# A minibinder against a strand of an aldo/keto reductase

A protein strand poses a double chemical problem for a binder: its backbone needs hydrogen-bond partners in the proper geometry, while its side chains need a complementary surface. Here the strand was leucine-rich, bordered by helices and charged loops, and belonged to an oxidoreductase of the aldo/keto reductase family, subgroup 1, from the Terrabacteria group. All structures and binding effects described here were computed, and none was measured.

The target sequence, possibly a single domain, was: MLARLDTDYIDLLLLHQQFGDYMTAYQNMEKAVAEGKVRSIGLSNFESERLEEVLEAATIKPAALQVECHSYYQQDELKKRIAPYGTIIESWYPLGHGDNALLNEPLFLNLADKYGKTPAQIILRWHIQAGNAVFPRSLHHLDENIAIFDFSLTDEEMNQIKHLDKGTRYFTMTLEEQERAMGSWKPAD

The starting minibinder, of 65 residues, was: LRIRPRHSRRPPRTFGGITIDPREAYEYLDDDGNVIMIEFQAYMRAASGELVPLIIISRARPSDL

The predicted pose of the binder on its target:
Amino acid sequence: MLARLDTDYIDLLLLHQQFGDYMTAYQNMEKAVAEGKVRSIGLSNFESERLEEVLEAATIKPAALQVECHSYYQQDELKKRIAPYGTIIESWYPLGHGDNALLNEPLFLNLADKYGKTPAQIILRWHIQAGNAVFPRSLHHLDENIAIFDFSLTDEEMNQIKHLDKGTRYFTMTLEEQERAMGSWKPAD
Amino acid sequence: LRIRPRHSRRPPRTFGGITIDPREAYEYLDDDGNVIMIEFQAYMRAASGELVPLIIISRARPSDL
Repeated sequence: MLARLDTDYIDLLLLHQQFGDYMTAYQNMEKAVAEGKVRSIGLSNFESERLEEVLEAATIKPAALQVECHSYYQQDELKKRIAPYGTIIESWYPLGHGDNALLNEPLFLNLADKYGKTPAQIILRWHIQAGNAVFPRSLHHLDENIAIFDFSLTDEEMNQIKHLDKGTRYFTMTLEEQERAMGSWKPAD
Repeated sequence: LRIRPRHSRRPPRTFGGITIDPREAYEYLDDDGNVIMIEFQAYMRAASGELVPLIIISRARPSDL
């Protein structure tokens, strides 16, 4: 059983990595928007000065930047870098990786009890109030299916969550290591 | 919200210069088990001739599942 593409357009197209001919690729993505093939475009895994290179040159500014972002790695500095362009973070691994450390944080367990929610729902609500997307903006109706819009965290609770930021990420490859790995990348077939 | 790999044997196809690989995809499911979003790997050929990886994020209609 397979879902199929519903239409003659793509909802969100991301440039996956900051290597290779990314400037020409982004220009072709902008053309796809102008031709009505793609509704929205963005970036993924751009953290170096190549991020500003794309942002400054773009005619259609990226709507989203998909990077690792969660309560232990909140990306406050990256948000400052992208805000002038209207770009927001789309959180990759918004609940953390499979170690469950974030889901078992005493703060999130306590907030879950207070609001009658799960720890995952608390974390996703935090993302929304922090200005992060956990789904692409073009798919807003998907957010209604996870029951995170019928409550709000207080400013004090948001500040408590801010203190969970450890600056610790799960994916620690250097730019040089990433570029070396991408130099050998090929699609299946 | 759950995420699972989607296994498709359909060949890659091209749409507007973008090649979609349905064999590398992930389904996102709501709490009722409905697939609400699909993430595909994709790529395009730049003017330099270099293959550039992309990600497609697309909504899925429940009736298509």

In the starting model, binder Pro53, Ile55 and Ile57 paired through their backbones with target His16, Leu14 and Leu12. Each variant was made from, and compared with, the best design so far, called the reference.

## The pairing strand and flanking loops

The binder was first changed by E24H, at a loop glutamate that grazed target Ala188. What followed for predicted binding was enhancement, and this variant became the reference. His24 rested against target Ala188, perhaps because a largely neutral ring suited the target's acidic end better than a carboxylate did.

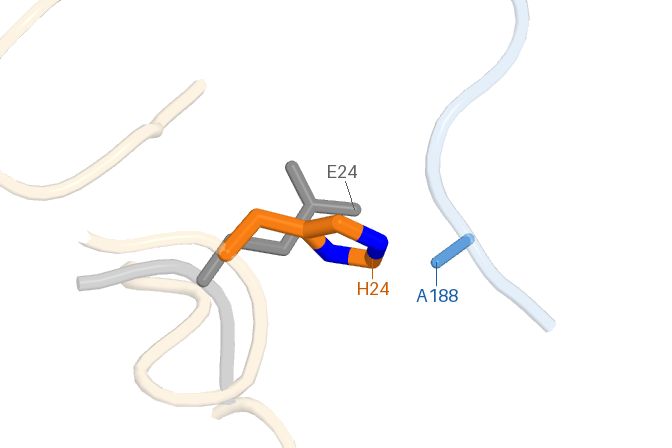
E24H beside target Ala188, with the old side chain gray, the new one orange and target residues blue. Dashes in these pictures mark polar contacts in a single prediction; only those that persist from model to model count as bonds in the text.

I55M/D64N altered binder Ile55, which paired with target Leu14 and touched Leu14 and His16, and binder Asp64, which lay against target Arg4. The modelled grip was thereby loosened. No reliable pose emerged, so contacts could not explain the loss, although flexible methionine may have supported the strand less well than β-branched isoleucine.

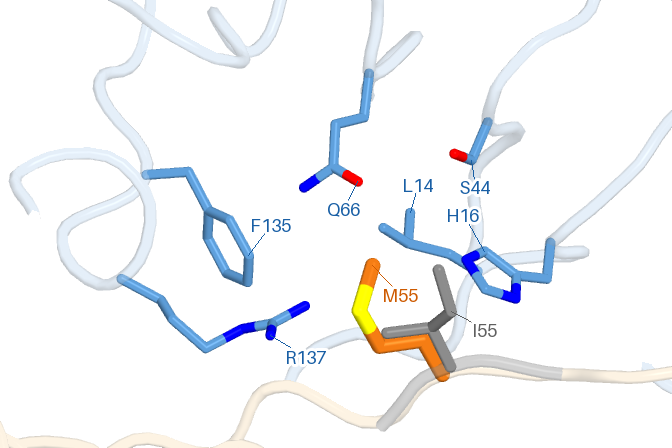
I55M among target Leu14, His16, Ser44, Gln66, Phe135 and Arg137.

S8Q/R10W replaced binder Ser8, which had no lasting contact, and Arg10, which leaned on target Leu2. The predicted binding outlook was negative. The variant could not be placed with confidence, leaving the cause, and the share of each change, unresolved.

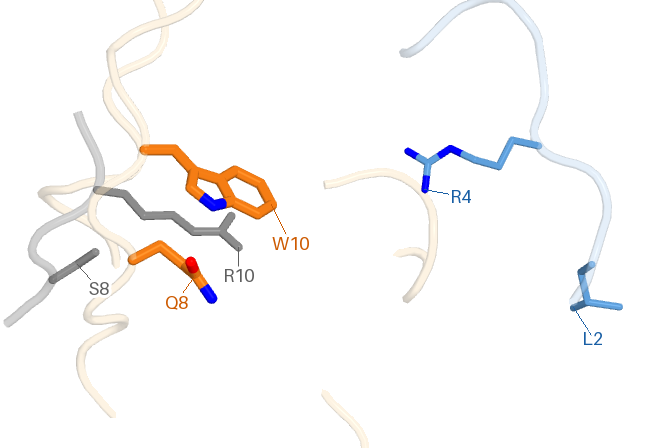
S8Q/R10W near target Leu2 and Arg4.

In F40K/I55W, binder Phe40 had no steady partner in the reference, whereas Ile55 met target Leu14 and His16. The complex was predicted to form less readily, and its geometry was uncertain. Tryptophan may have crowded the paired strands, or lysine may have disturbed the binder's own hydrophobic packing.

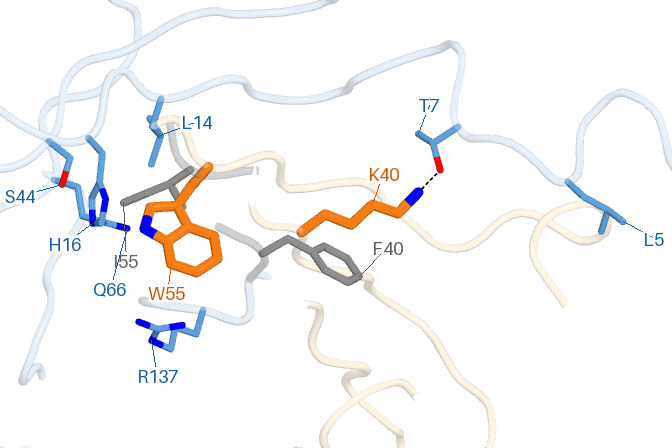
F40K/I55W with nearby target residues, including Leu5, Thr7, Leu14 and His16.

The binder was next changed by S58R, at a serine that brushed target Asp11 and Leu139. Essentially no net effect on binding was predicted, and serine was retained. Arg58 only skimmed these residues and target Asp6, Thr7 and Tyr9. Binder Ile57 and Arg61 gained hydrogen bonds to the backbones of target Asp11 and Asp6, respectively, without evident benefit.

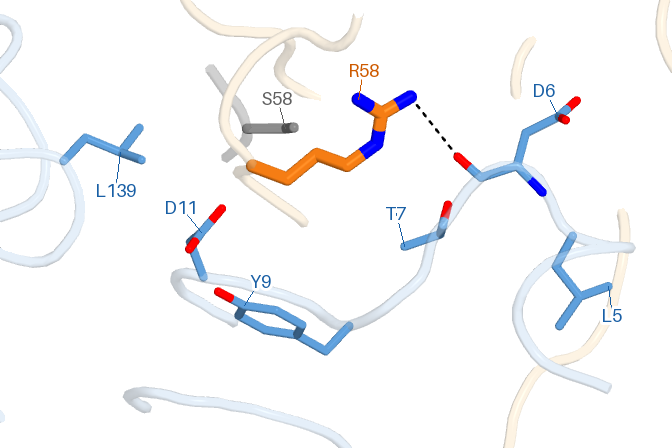
S58R among target Leu5, Asp6, Thr7, Tyr9, Asp11 and Leu139.

L54N/R59L altered binder Leu54, which nestled against target Leu13 and Leu15, and binder Arg59, which touched target Leu139. The computed grip was greatly loosened, and no dependable pose remained. A polar amide facing two leucines would plausibly shed water without compensation, but the loss of arginine could also have contributed.

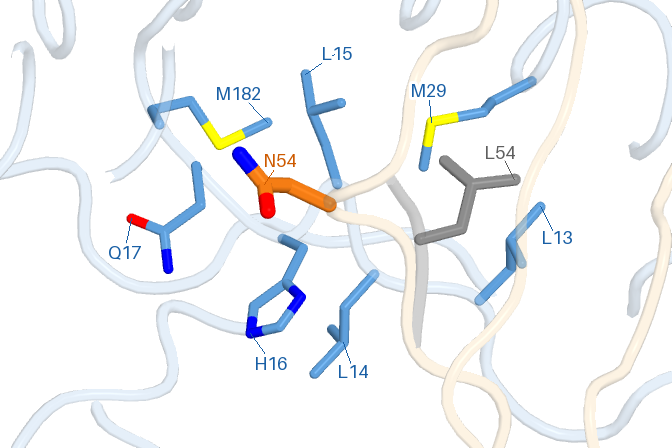
L54N, laid onto the earlier design's pose, with target residues including Leu13, Leu14 and Leu15.

## The rim of the interface

For D64W, at the binder loop aspartate adjoining target Arg4, the predicted binding outlook was neutral, and the reference stood. Trp64 lay against target Asp8 instead, apparently trading one peripheral contact for another. This tolerance hinted that methionine had been the costlier part of I55M/D64N.

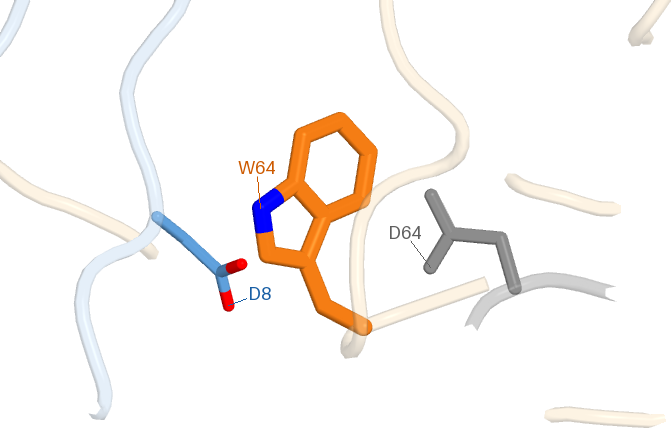
D64W beside target Asp8, with the old binder laid onto the new pose.

When the binder underwent Y28R, at a strand tyrosine lacking any persistent target contact, the complex was expected to form about as readily. Arg28 made a salt bridge with target Glu90, but the cost of desolvating both charges may have offset their attraction. The change was not kept.

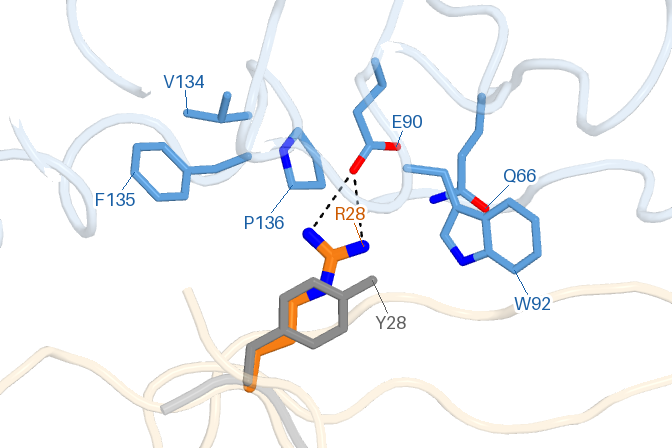
Y28R with target Glu90 and its surroundings, including Gln66, Trp92 and Phe135.

R10Q changed the binder arginine that rested on target Leu2. Little net effect on computed binding followed, so arginine stayed. Gln10 held no steady contact, while binder Phe40 reached target Leu5 and binder Arg61 hydrogen-bonded to target Tyr9. The lost contact therefore seemed dispensable or readily compensated.

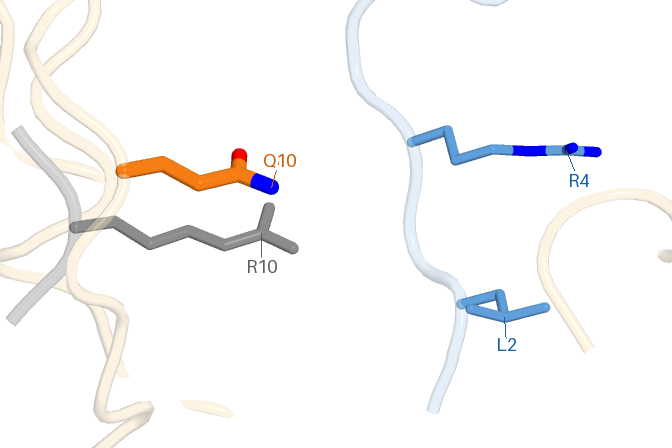
R10Q near target Leu2 and Arg4.

## The helix-facing sheet and its surroundings

M44F/I55V altered binder Met44, which lay on Ala25 and Asn28 of a target helix, and binder Ile55, which met target Leu14 and His16. The predicted grip was greatly tightened, and the variant became the reference. Phe44 extended the helix contact to target Thr24, while Val55 kept the backbone bond to target Leu14 but packed only against His16.

The pose also shifted. Binder Phe15 reached target Ala32, binder Ile18 moved from target Leu13 to Asn28 and Met29, and binder Ala46 left target Asp21. A broad, rigid ring may have seated the binder better on the helix, although this variant alone could not separate the two changes.

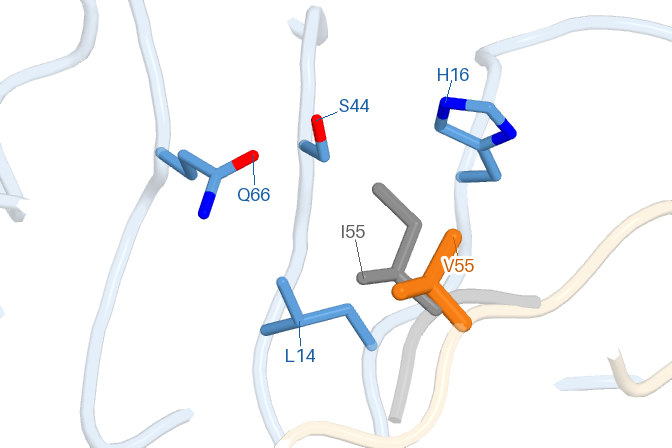
I55V among target Leu14, His16, Ser44 and Gln66.

R10N/F44D replaced binder Arg10, now only glancing off target Asp6 and Thr7, and binder Phe44, which covered target Thr24, Ala25 and Asn28. The predicted outlook was strongly negative. In a shifted pose, Asn10 had no stable partner, and Asp44 hydrogen-bonded to target Asn28 but lost Thr24. Binder Ile20 and His24 also parted from target Ile10 and Asp189, respectively. Since R10Q had been tolerated, exchanging the ring for a partly buried charge was the likelier cause.

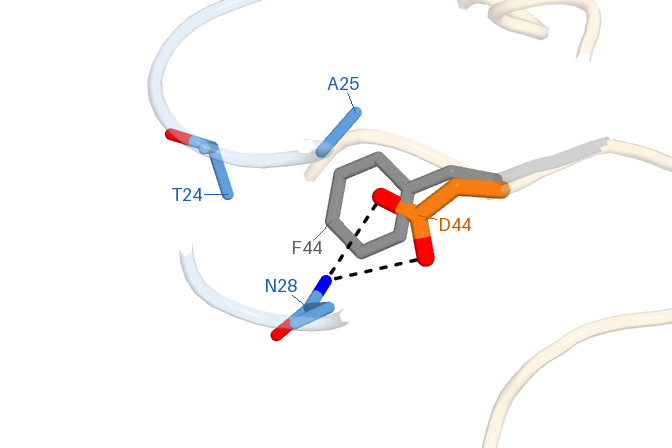
F44D against target Thr24, Ala25 and Asn28.

With R6L, at a binder strand arginine touching target Leu5, the complex was predicted to form about as readily, and the reference was unchanged. Leu6 found no lasting partner, but the pose moved and binder Tyr28 packed against and hydrogen-bonded to target Arg137, possibly balancing the loss.

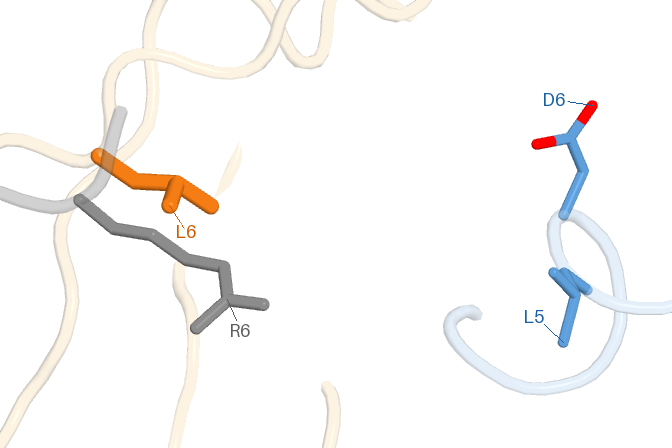
R6L near target Leu5 and Asp6.

The binder was then changed by E39V, at a strand glutamate with no consistent target contact. No appreciable effect on binding was predicted, and glutamate was kept. Valine likewise did not engage the target, which probably explained the indifference.

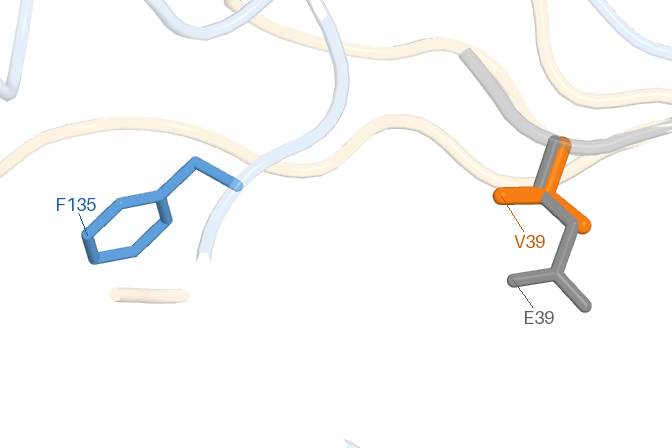
E39V near target Phe135.

## Along the pairing strand

I56A altered a binder isoleucine that sat against target Ile10 and Leu13. The modelled grip was thereby much tightened, and this variant became the reference. Ala56 touched only target Ile10, while binder Ile18 regained target Leu13. Binder Arg10 reached target Asp6, and binder Arg13 hydrogen-bonded to the backbone of target Lys37. Binder Ile36 lost target Leu142, but binder Arg59 was no longer close to the like charge of target Arg39. Removing bulk probably allowed the surrounding surfaces to settle together.

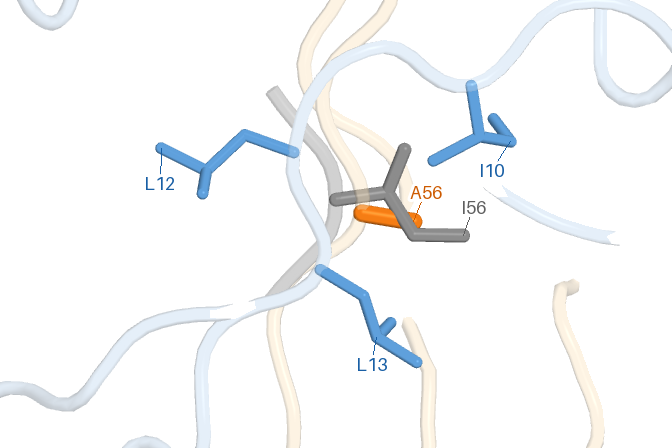
I56A beside target Ile10, Leu12 and Leu13.

V55I restored isoleucine where binder Val55 paired with target Leu14 and touched His16. The computed binding outlook was neutral, and valine stayed. Isoleucine made the same contacts, suggesting that either β-branched residue served. Although obtained in a later background, this result pointed to Phe44 as the main source of the gain from M44F/I55V.

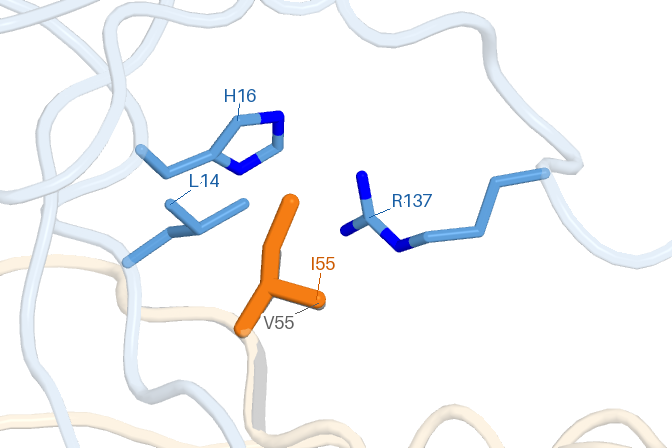
V55I with target Leu14, His16 and Arg137.

Y28I/E50Q replaced binder Tyr28, which lay against target Arg137, and binder Glu50, which touched target Gly20 and hydrogen-bonded to the backbone of Asp21. The complex was expected to form about as readily, and neither change was carried forward. Both new residues preserved those contacts, which apparently required neither a ring nor a charge, although binder Arg61 lost its packing against target Tyr9.

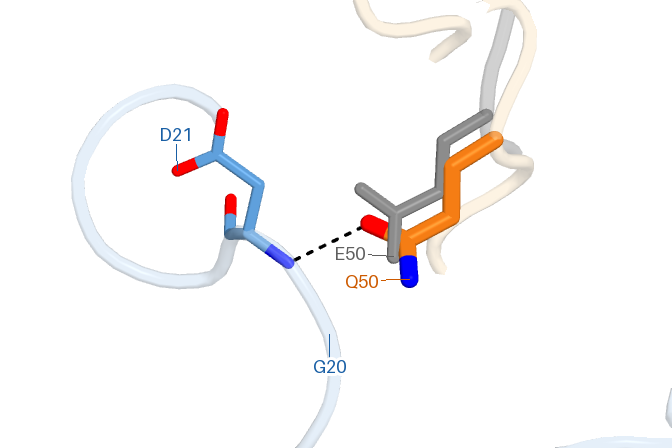
E50Q beside target Gly20 and Asp21.

## The interface as a whole

The best design carried E24H/M44F/I55V/I56A and was predicted to bind far better than the start, with a confidently modelled interface.

Its sequence was: LRIRPRHSRRPPRTFGGITIDPRHAYEYLDDDGNVIMIEFQAYFRAASGELVPLVAISRARPSDL

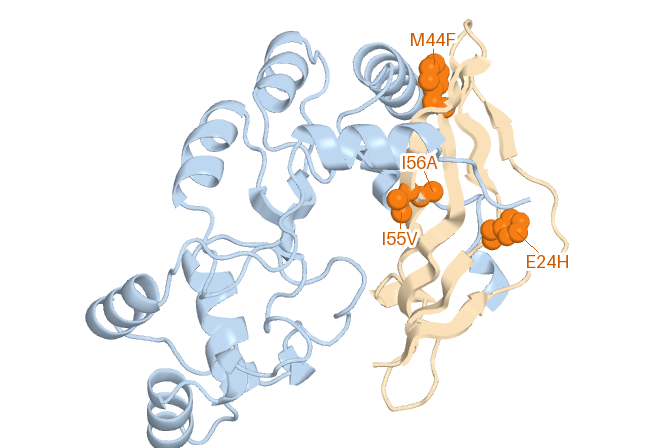
The final complex, with the target pale blue, the binder pale orange and side chains differing from the start as orange spheres.

The predictions favored an interface built on backbone pairing of binder Pro53, Val55 and Ile57 with the target stretch from Asp11 to His16. Along this binder strand, they favored leucine at 54 against the target's leucines, valine or isoleucine at 55, and a small alanine at 56 facing target Ile10. Beyond it, they favored an aromatic ring at binder position 44, over target Thr24, Ala25 and Asn28, and histidine over glutamate at 24, beside target Ala188.

The changes to avoid appeared to be a polar residue at binder position 54, a carboxylate at 44, and long or bulky side chains at 55, although each was tested only alongside another change. S8Q/R10W was also disfavored, for unclear reasons. Single changes at binder positions 6, 10, 28, 39, 58 and 64 made little predicted difference, even when they added a salt bridge or hydrogen bonds. The largest computed gains came with adjustments to the size and shape of nonpolar side chains facing the target's strand and helix.